Reading a nanobody interface one mutation at a time

An arginine stands out from a helix of the target, a heavy-metal-associated domain-containing protein from a Rhodocyclaceae bacterium, and the starting nanobody gathers its CDR1 and CDR3 loops around it. Every structure and change in binding described here is a computer prediction, not an observation.

Target sequence: MNTARFRVAATILSLAQLFAAPGAAIAEAPAPATVVRHTLHVEGMVGDSCPVLITAALRHVDGIHHVEASYATRSATVEYDPGRIGLQRIRRTILRQAGFETTVAQ

Starting binder: QVQLQESGGGLVQAGGSLRLSCAASGTRVRIYFMGWYRQAPGKERELVAGITIAGYTAYADSVKSRFTISRDNAKNTVYLQMNSLKPEDTAVYYCAAVVSGPNAKRYWGQGTQVTVSS

Co-folded model of the target and the binder:
């Protein structure tokens, strides 16, 4: 049942390990795919619909695992497999499909 | 080069409606995004509404529910239906388009004036 909480604590058994190996029965670790995360500044956002447009533009792109866009911070954070797609192509897709220019935030 | 031709601006009383059109020409390339920006005197140009080739839309909060963007991909034309117009909607409205190609970038039309009188 449950809970992927923080740790248990549980002192424990079979698995406790100090570095934690969880490896506990619950799959708390994702597959060991290589994922890079970058946050982009997005120019020209003017309302809450703009994050939806950016997310939709990237959802069908091979190699992207997660996209989160925010009007409050005028940014988009992308997590992607650099072996399948590069940041320049991601930025180009946002420009072409959603109409927003971006710069790399750091 | 892409050329964008806006039309449909004019003078209208508050509460009225206008429909803007923008046709893209001068190239055979696909127009991936089209949108409308506006600039009022003394203000910076701001995005009003945008639509992708796939049909996703986005609107500025100040025009949500009053404006509707649509596009005809076969004609490379975008439309902005503006209802319930207010004096603060008075501005020059510019069409923008993003095209494919090695130099993908945003292109602008010449602008069309919309004036909403009270």
């Amino acid at each position: 049942m449950n809970t992927a909480r923080f740790r248990v604590a549980a002192t424990i058994l079979s698995l406790a390990q100090l570095f934690a190996a969880p490896g506990a029965a619950i799959a708390e670790a994702p597959a060991p795919a290589t994922v890079v995360r970058h946050t982009l500044h997005v120019e020209g956002m003017v309302g809450d619909s703009c994050p939806v447009l950016i997310t939709a533009a990237l959802r069908h792109v091979d190699g992207i695992h997660h996209v989160e866009a925010s009007y409050a911070t005028r940014s988009a954070t992308v997590e992607y497999d650099p072996g399948r797609i590069g940041l320049q192509r991601i930025r180009r897709t946002i420009l072409r499909q959603a109409g927003f220019e971006t710069t790399v935030a750091q | 080069q892409v050329q964008l031709q806006e039309s449909g601006g004019g003078l209208v009383q508050a509460g009225g409606s206008l429909r803007l059109s923008c046709a893209a020409s001068g190239t055979r390339v696909r127009i991936y995004f089209m949108g409308w920006y506006r600039q009022a005197p003394g203000k910076e140009r701001e995005l009003v509404a945008g639509i992708t080739i796939a049909g996703y839309t986005a609107y500025a909060d100040s025009v949500k529910s009053r404006f509707t963007i649509s596009r005809d991909n076969a004609k490379n034309t975008v439309y902005l239906q503006m209802n319930s117009l207010k004096p603060e909607d008075t501005a020059v409205y510019y069409c923008a388009a993003v095209v494919s190609g090695p130099n993908a970038k945003r292109y602008w039309g010449q602008g069309t004036q919309v004036t909403v009188s009270s």

Residues are numbered sequentially along each chain, not by an antibody scheme. The arginine is the target's Arg96, followed by a turn into a loop at Gly99 to Glu101. The binder's CDR2 meets another helix around target Leu53, while its framework rests near target Val46. Each step mutates the running best, initially the starting binder, and is compared with it.

What happens to binding when the binder's Phe33 goes to Met, Thr52 to Glu and Ile53 to Lys? Prediction: it likely falls sharply. Phe33 in CDR1 lies against target Ala98 and Gly99. In CDR2, Thr52 only grazes target Leu53, Gln97 and Ala98, and Ile53 makes no lasting contact. The variant finds no reliable placement. Losing a ring or adding charges could be responsible, but the mutations cannot be separated.

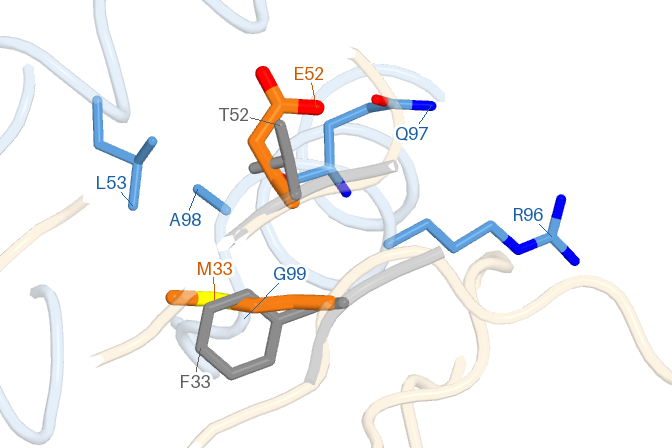
Phe33 to Met and Thr52 to Glu, overlaid on the earlier pose near target Leu53, Ala98 and Gly99, with old side chains gray, new ones orange and target residues blue. The close-ups each come from a single predicted structure, whose polar contacts are dashed; only those that persist from model to model count as bonds in the text.

Does Phe33 to Thr weaken or strengthen the binder's grip? Prediction: neither, the grip is essentially unchanged. Threonine leaves target Ala98 and Gly99 to touch Gln97 and hydrogen-bond to its backbone. The pose shifts: binder Leu47 trades target Val46 and Phe100 for Ser49 and Cys50, and binder Ile53 meets target Arg96 as Tyr32 leaves it. Gains and losses seem to cancel, and Phe33 stays.

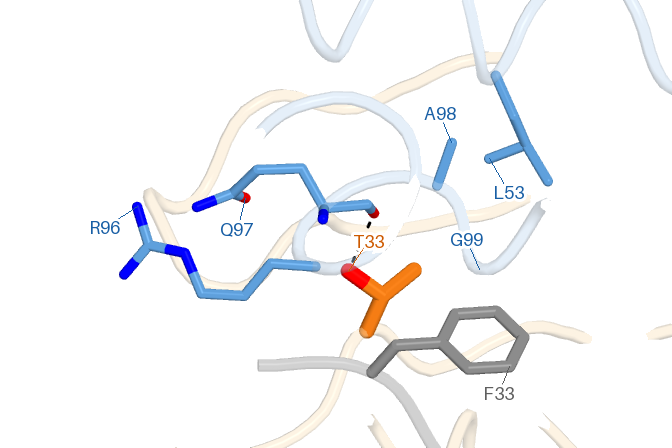
Phe33 to Thr beside target Gln97, Ala98 and Gly99.

Does Ala58 to Arg raise binding? Prediction: it doesn't; it lowers it greatly. This CDR2 alanine tucks its methyl group against target Ser49, Cys50 and Leu53. With arginine, no dependable pose emerges, probably because a long, charged side chain cannot fit so close to the helix.

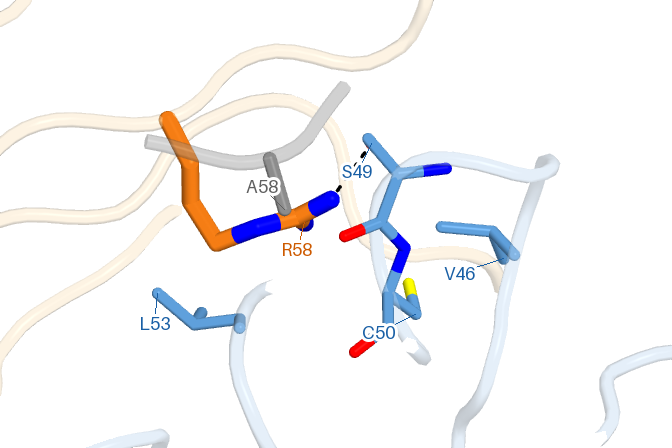
Ala58 to Arg near target Ser49, Cys50 and Leu53.

Is the binder improved by Phe33 to Ile? Prediction: it appears not; binding worsens. Isoleucine is hydrophobic too, but the variant's placement is uncertain, with no clear substitute for the ring's contact with target Ala98 and Gly99. Since threonine is tolerated, hydrophobicity alone does not seem to satisfy this position.

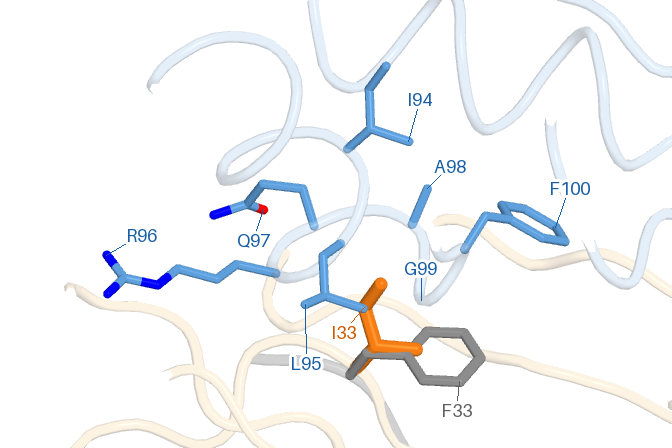
Phe33 to Ile, overlaid on the earlier pose near target Gln97, Ala98 and Gly99.

Can we change Tyr32 to Asn without worrying about losing binding? Prediction: yes, binding should improve greatly. The CDR1 tyrosine rests on target Arg96, while asparagine touches both Arg96 and Gln97. Over in CDR2, binder Tyr56 gains contact with target Val52 and a hydrogen bond to Arg59. A smaller, polar side chain may suit these polar neighbours and let the whole binder settle closer. Asn32 enters the running best.

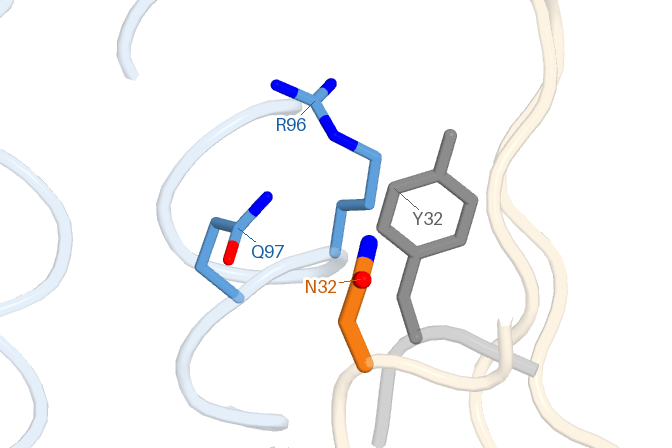
Tyr32 to Asn beside target Arg96 and Gln97.

Does Ala58 to Pro disrupt association with the target? Prediction: yes, severely. Alanine's fit against target Ser49, Cys50 and Leu53 gives way to an unresolved pose. Proline is compact, but it constrains the backbone and removes an amide hydrogen, which may distort this stretch of CDR2.

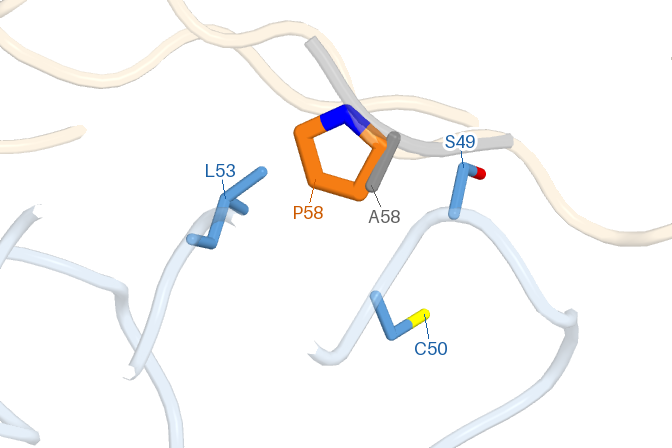
Ala58 to Pro, overlaid on the earlier pose near target Ser49, Cys50 and Leu53.

What happens to binding with Ser100 to Tyr, Gly101 to Asn and Arg106 to Gly, all in CDR3? Prediction: it likely drops a long way. Ser100 and Gly101 only brush target Arg96, whereas Arg106 hydrogen-bonds to the backbone of target Gly99 and forms a salt bridge with target Glu101. The variant has no trustworthy pose. Losing the arginine is a plausible cause, though this step does not isolate it.

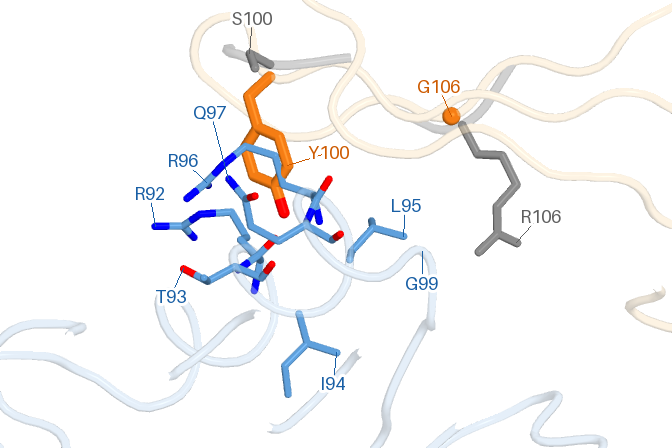
Ser100 to Tyr and Arg106 to Gly, overlaid on the earlier pose near target Arg96 and Gly99.

Do Asn32 to Thr, Phe33 to Asn and Tyr56 to Phe together weaken or strengthen the grip? Prediction: they weaken it greatly. These mutations alter the CDR1 residues covering target Arg96 through Gly99, and remove the Tyr56 hydroxyl, the likely partner of target Arg59. No convincing complex forms, and no single mutation can be blamed.

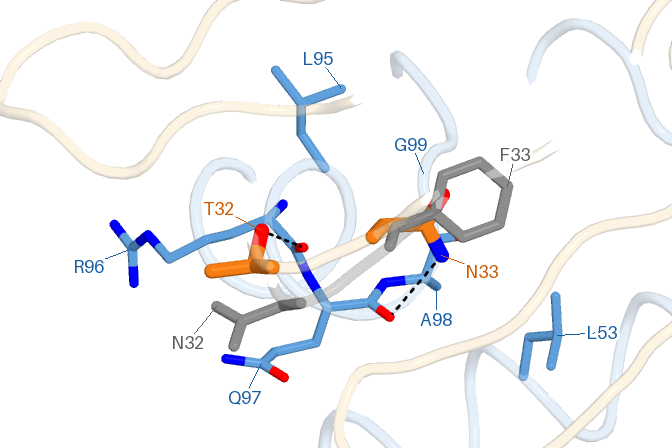
Phe33 to Asn and Asn32 to Thr near target Arg96, Gln97, Ala98 and Gly99.

Does Arg106 to Ser raise binding? Prediction: it doesn't; binding falls steeply. Serine is uncharged and much shorter than the arginine that reaches target Gly99 and Glu101, and the variant cannot be placed reliably. Here the mutation stands alone, suggesting that the long arginine anchors CDR3 to this target loop.

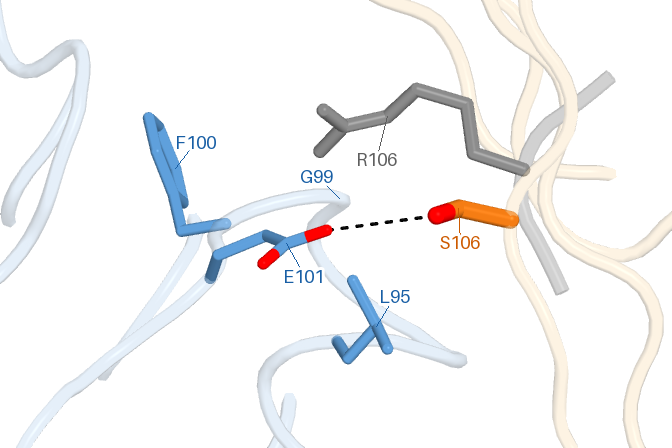
Arg106 to Ser near target Gly99, Phe100 and Glu101.

Is the binder improved by Ala58 to Tyr? Prediction: it appears not; binding is far worse. Where a methyl group fits against target Ser49, Cys50 and Leu53, a ring leaves the pose undetermined. Taken with arginine and proline, this suggests that position 58 needs both a small side chain and an ordinary backbone.

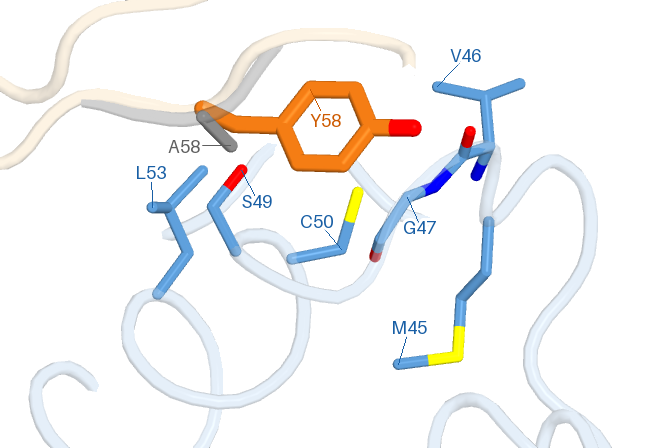
Ala58 to Tyr, overlaid on the earlier pose near target Ser49, Cys50 and Leu53.

Can we combine Phe33 to His, Gly101 to Asp and Ala104 to Asp without losing binding? Prediction: yes, binding should hold about steady. Histidine keeps the contacts with target Ala98 and Gly99, adds Gln97 and hydrogen-bonds to the Ala98 backbone. Asp101 makes a backbone hydrogen bond to target Arg96. Where Ala104 touches target Leu95 and Arg96, Asp104 touches Arg92 and forms a salt bridge with Arg96.

However, binder Thr52 loses target Leu53, and binder Arg106 loses its salt bridge with target Glu101. The trade seems even, and the running best is unchanged.

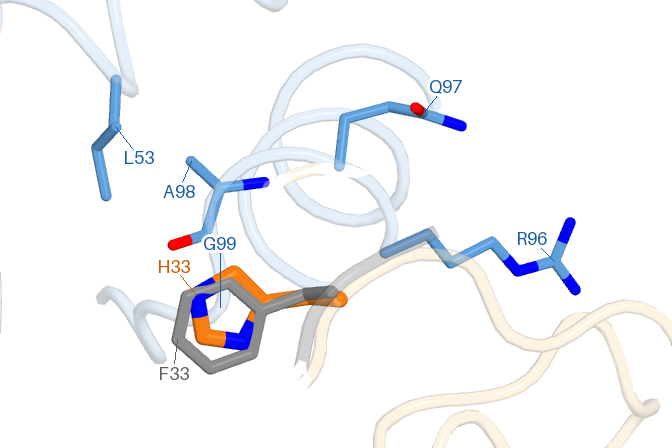
Phe33 to His near target Gln97, Ala98 and Gly99.

Does Phe33 to His on its own disrupt association? Prediction: yes, badly. The binder adopts a different pose, in which histidine leaves target Ala98 and Gly99, hydrogen-bonds to Ser49 and lies against Cys50 and Leu53. The aspartates of the previous step apparently compensate for it, so a mutation tolerated in company need not be tolerated alone.

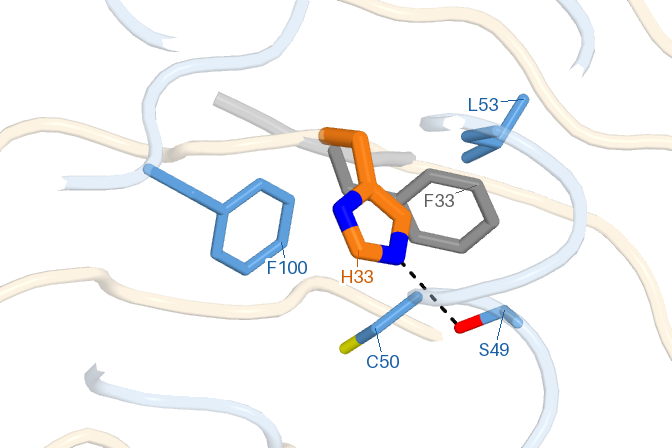
Phe33 to His near target Ser49, Cys50 and Leu53, with the old binder overlaid on the new pose.

What happens to binding in the Ala104 to Pro variant? Prediction: it likely goes up. Proline keeps alanine's contacts with target Leu95 and Arg96 and extends them to Arg92, while binder Pro102 gains a backbone hydrogen bond to Arg92. The ring probably adds packing surface and holds CDR3 in a shape that suits the helix. Pro104 joins Asn32 in the running best.

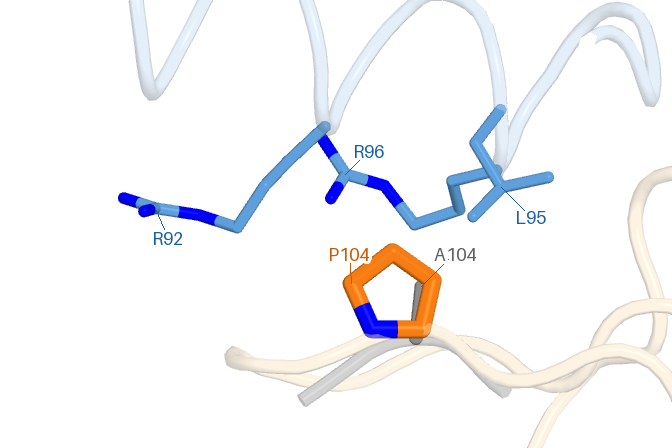
Ala104 to Pro beside target Arg92, Leu95 and Arg96.

Does Val98 to Glu weaken or strengthen the grip? Prediction: it weakens it drastically. This CDR3 valine sits against target Leu95 and Arg96, and with glutamate there is no credible pose. Despite the nearby arginine, the spot probably needs nonpolar packing, since burying a carboxylate against leucine is costly.

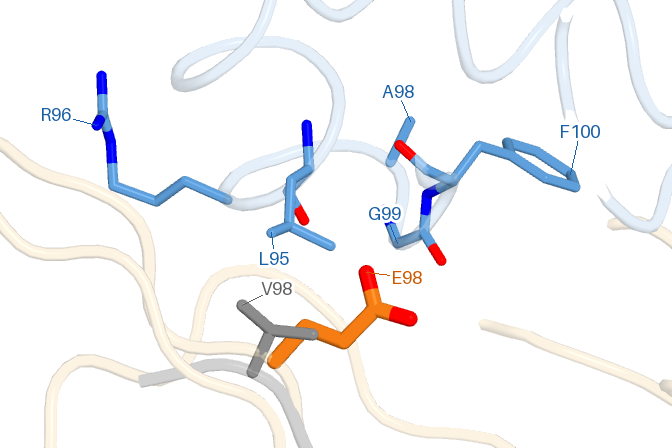
Val98 to Glu, overlaid on the earlier pose near target Leu95 and Arg96.

Do Phe33 to Leu, Tyr59 to Pro and Asn103 to Asp raise binding? Prediction: they don't; they lower it sharply. Besides Phe33's contact with target Ala98 and Gly99, the running best has a backbone hydrogen bond from Tyr59 in CDR2 to target Ser49, and a glancing contact between Asn103 in CDR3 and target Arg92. The variant's placement is unclear. Proline could spoil that hydrogen bond, but the other mutations may matter too.

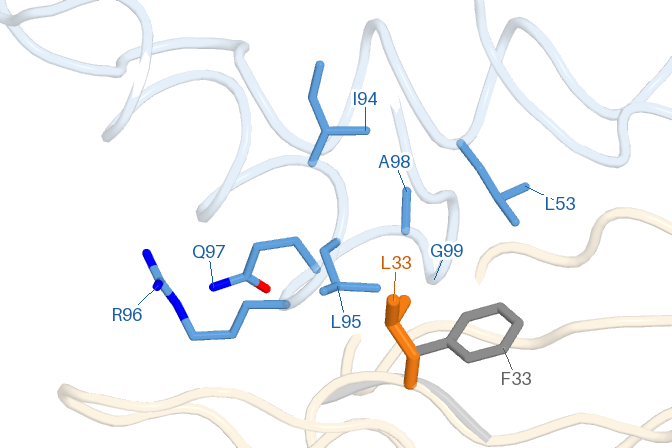
Phe33 to Leu, overlaid on the earlier pose near target Gln97, Ala98 and Gly99.

Is the binder improved by Pro102 to Glu? Prediction: it appears not; little changes. Glutamate retains the backbone hydrogen bond to target Arg92 and adds a salt bridge with it, while binder Gly101 gains a backbone hydrogen bond to target Arg96. These contacts do not explain the flat result, though lost proline rigidity may offset them. Pro102 stays.

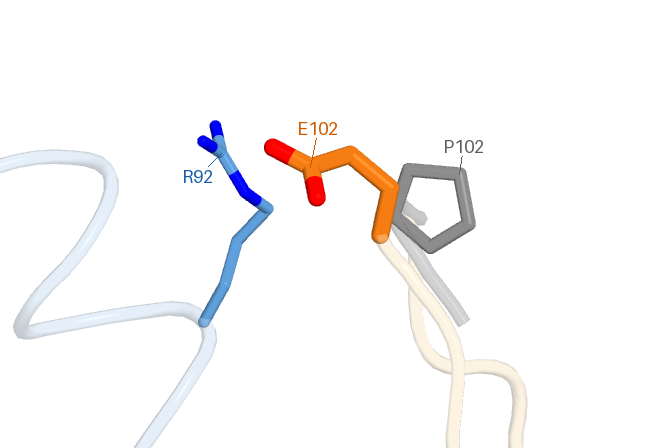
Pro102 to Glu beside target Arg92.

Can we change Thr52 to Asn without risking binding? Prediction: yes, binding should stay about level. Both of these small, polar side chains touch target Leu53, so the swap seems to offer nothing new. The running best keeps Thr52.

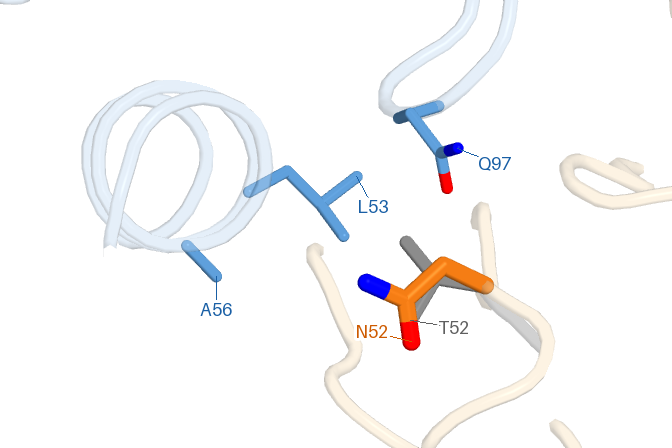
Thr52 to Asn near target Leu53, Ala56 and Gln97.

Do Ser100 to Gly, Gly101 to Asp and Pro102 to Glu disrupt association? Prediction: no, they promote it. Position 100 still only skims target Arg96, but Asp101 makes a backbone hydrogen bond to it. Glu102 keeps the backbone bond to target Arg92 and forms a salt bridge with Arg89, while binder Asn32 lets go of Arg96.

An acidic loop plausibly complements this arginine-rich helix, and glycine may help it bend. Glu102 alone gives no predicted gain, so the credit stays with the combination, and all three mutations are kept.

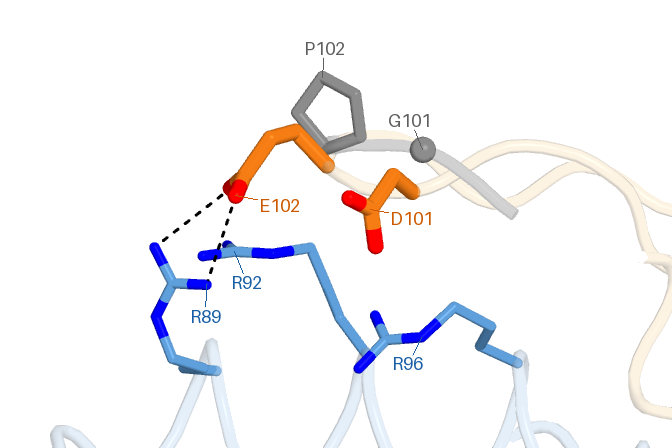
Pro102 to Glu and Gly101 to Asp near target Arg89, Arg92 and Arg96.

This design is the overall best, carrying Asn32, Gly100, Asp101, Glu102 and Pro104. It is predicted to bind far better than the start, and its interface is modelled with confidence.

Final binder: QVQLQESGGGLVQAGGSLRLSCAASGTRVRINFMGWYRQAPGKERELVAGITIAGYTAYADSVKSRFTISRDNAKNTVYLQMNSLKPEDTAVYYCAAVVGDENPKRYWGQGTQVTVSS

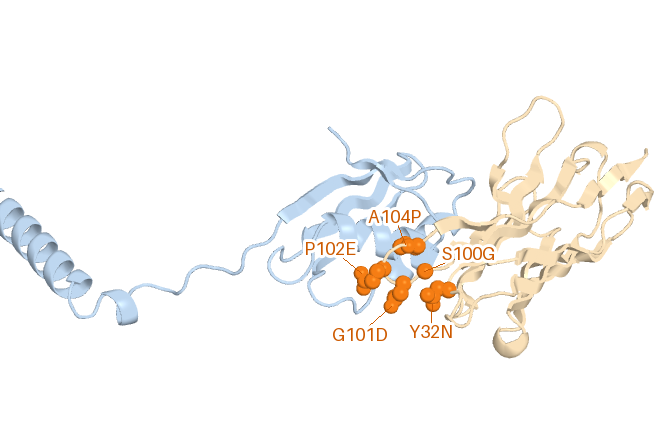
The final complex, with the target pale blue, the binder pale orange and the side chains that differ from the start as orange spheres.

What does this target want? Along its helix bearing Arg89, Arg92, Leu95 and Arg96, the predictions favor nonpolar packing from binder Val98 and Pro104, with the Gly100, Asp101 and Glu102 combination at the loop tip. They favor Asn over Tyr at binder position 32, beside target Gln97, and Phe33 over target Ala98 and Gly99, although Thr ties in a shifted pose. They also favor keeping binder Arg106, which holds its hydrogen bond to target Gly99 in the final model even without the salt bridge.

At the other helix, the predictions favor a tiny Ala58 against target Ser49, Cys50 and Leu53, and accept Thr or Asn at binder position 52. Binder Tyr56 and Tyr59 supply hydrogen bonds there, though neither is tested alone. The changes to avoid, by these predictions, are bulk or proline at binder position 58, glutamate at 98, a short side chain at 106, and isoleucine or an unaccompanied histidine at 33.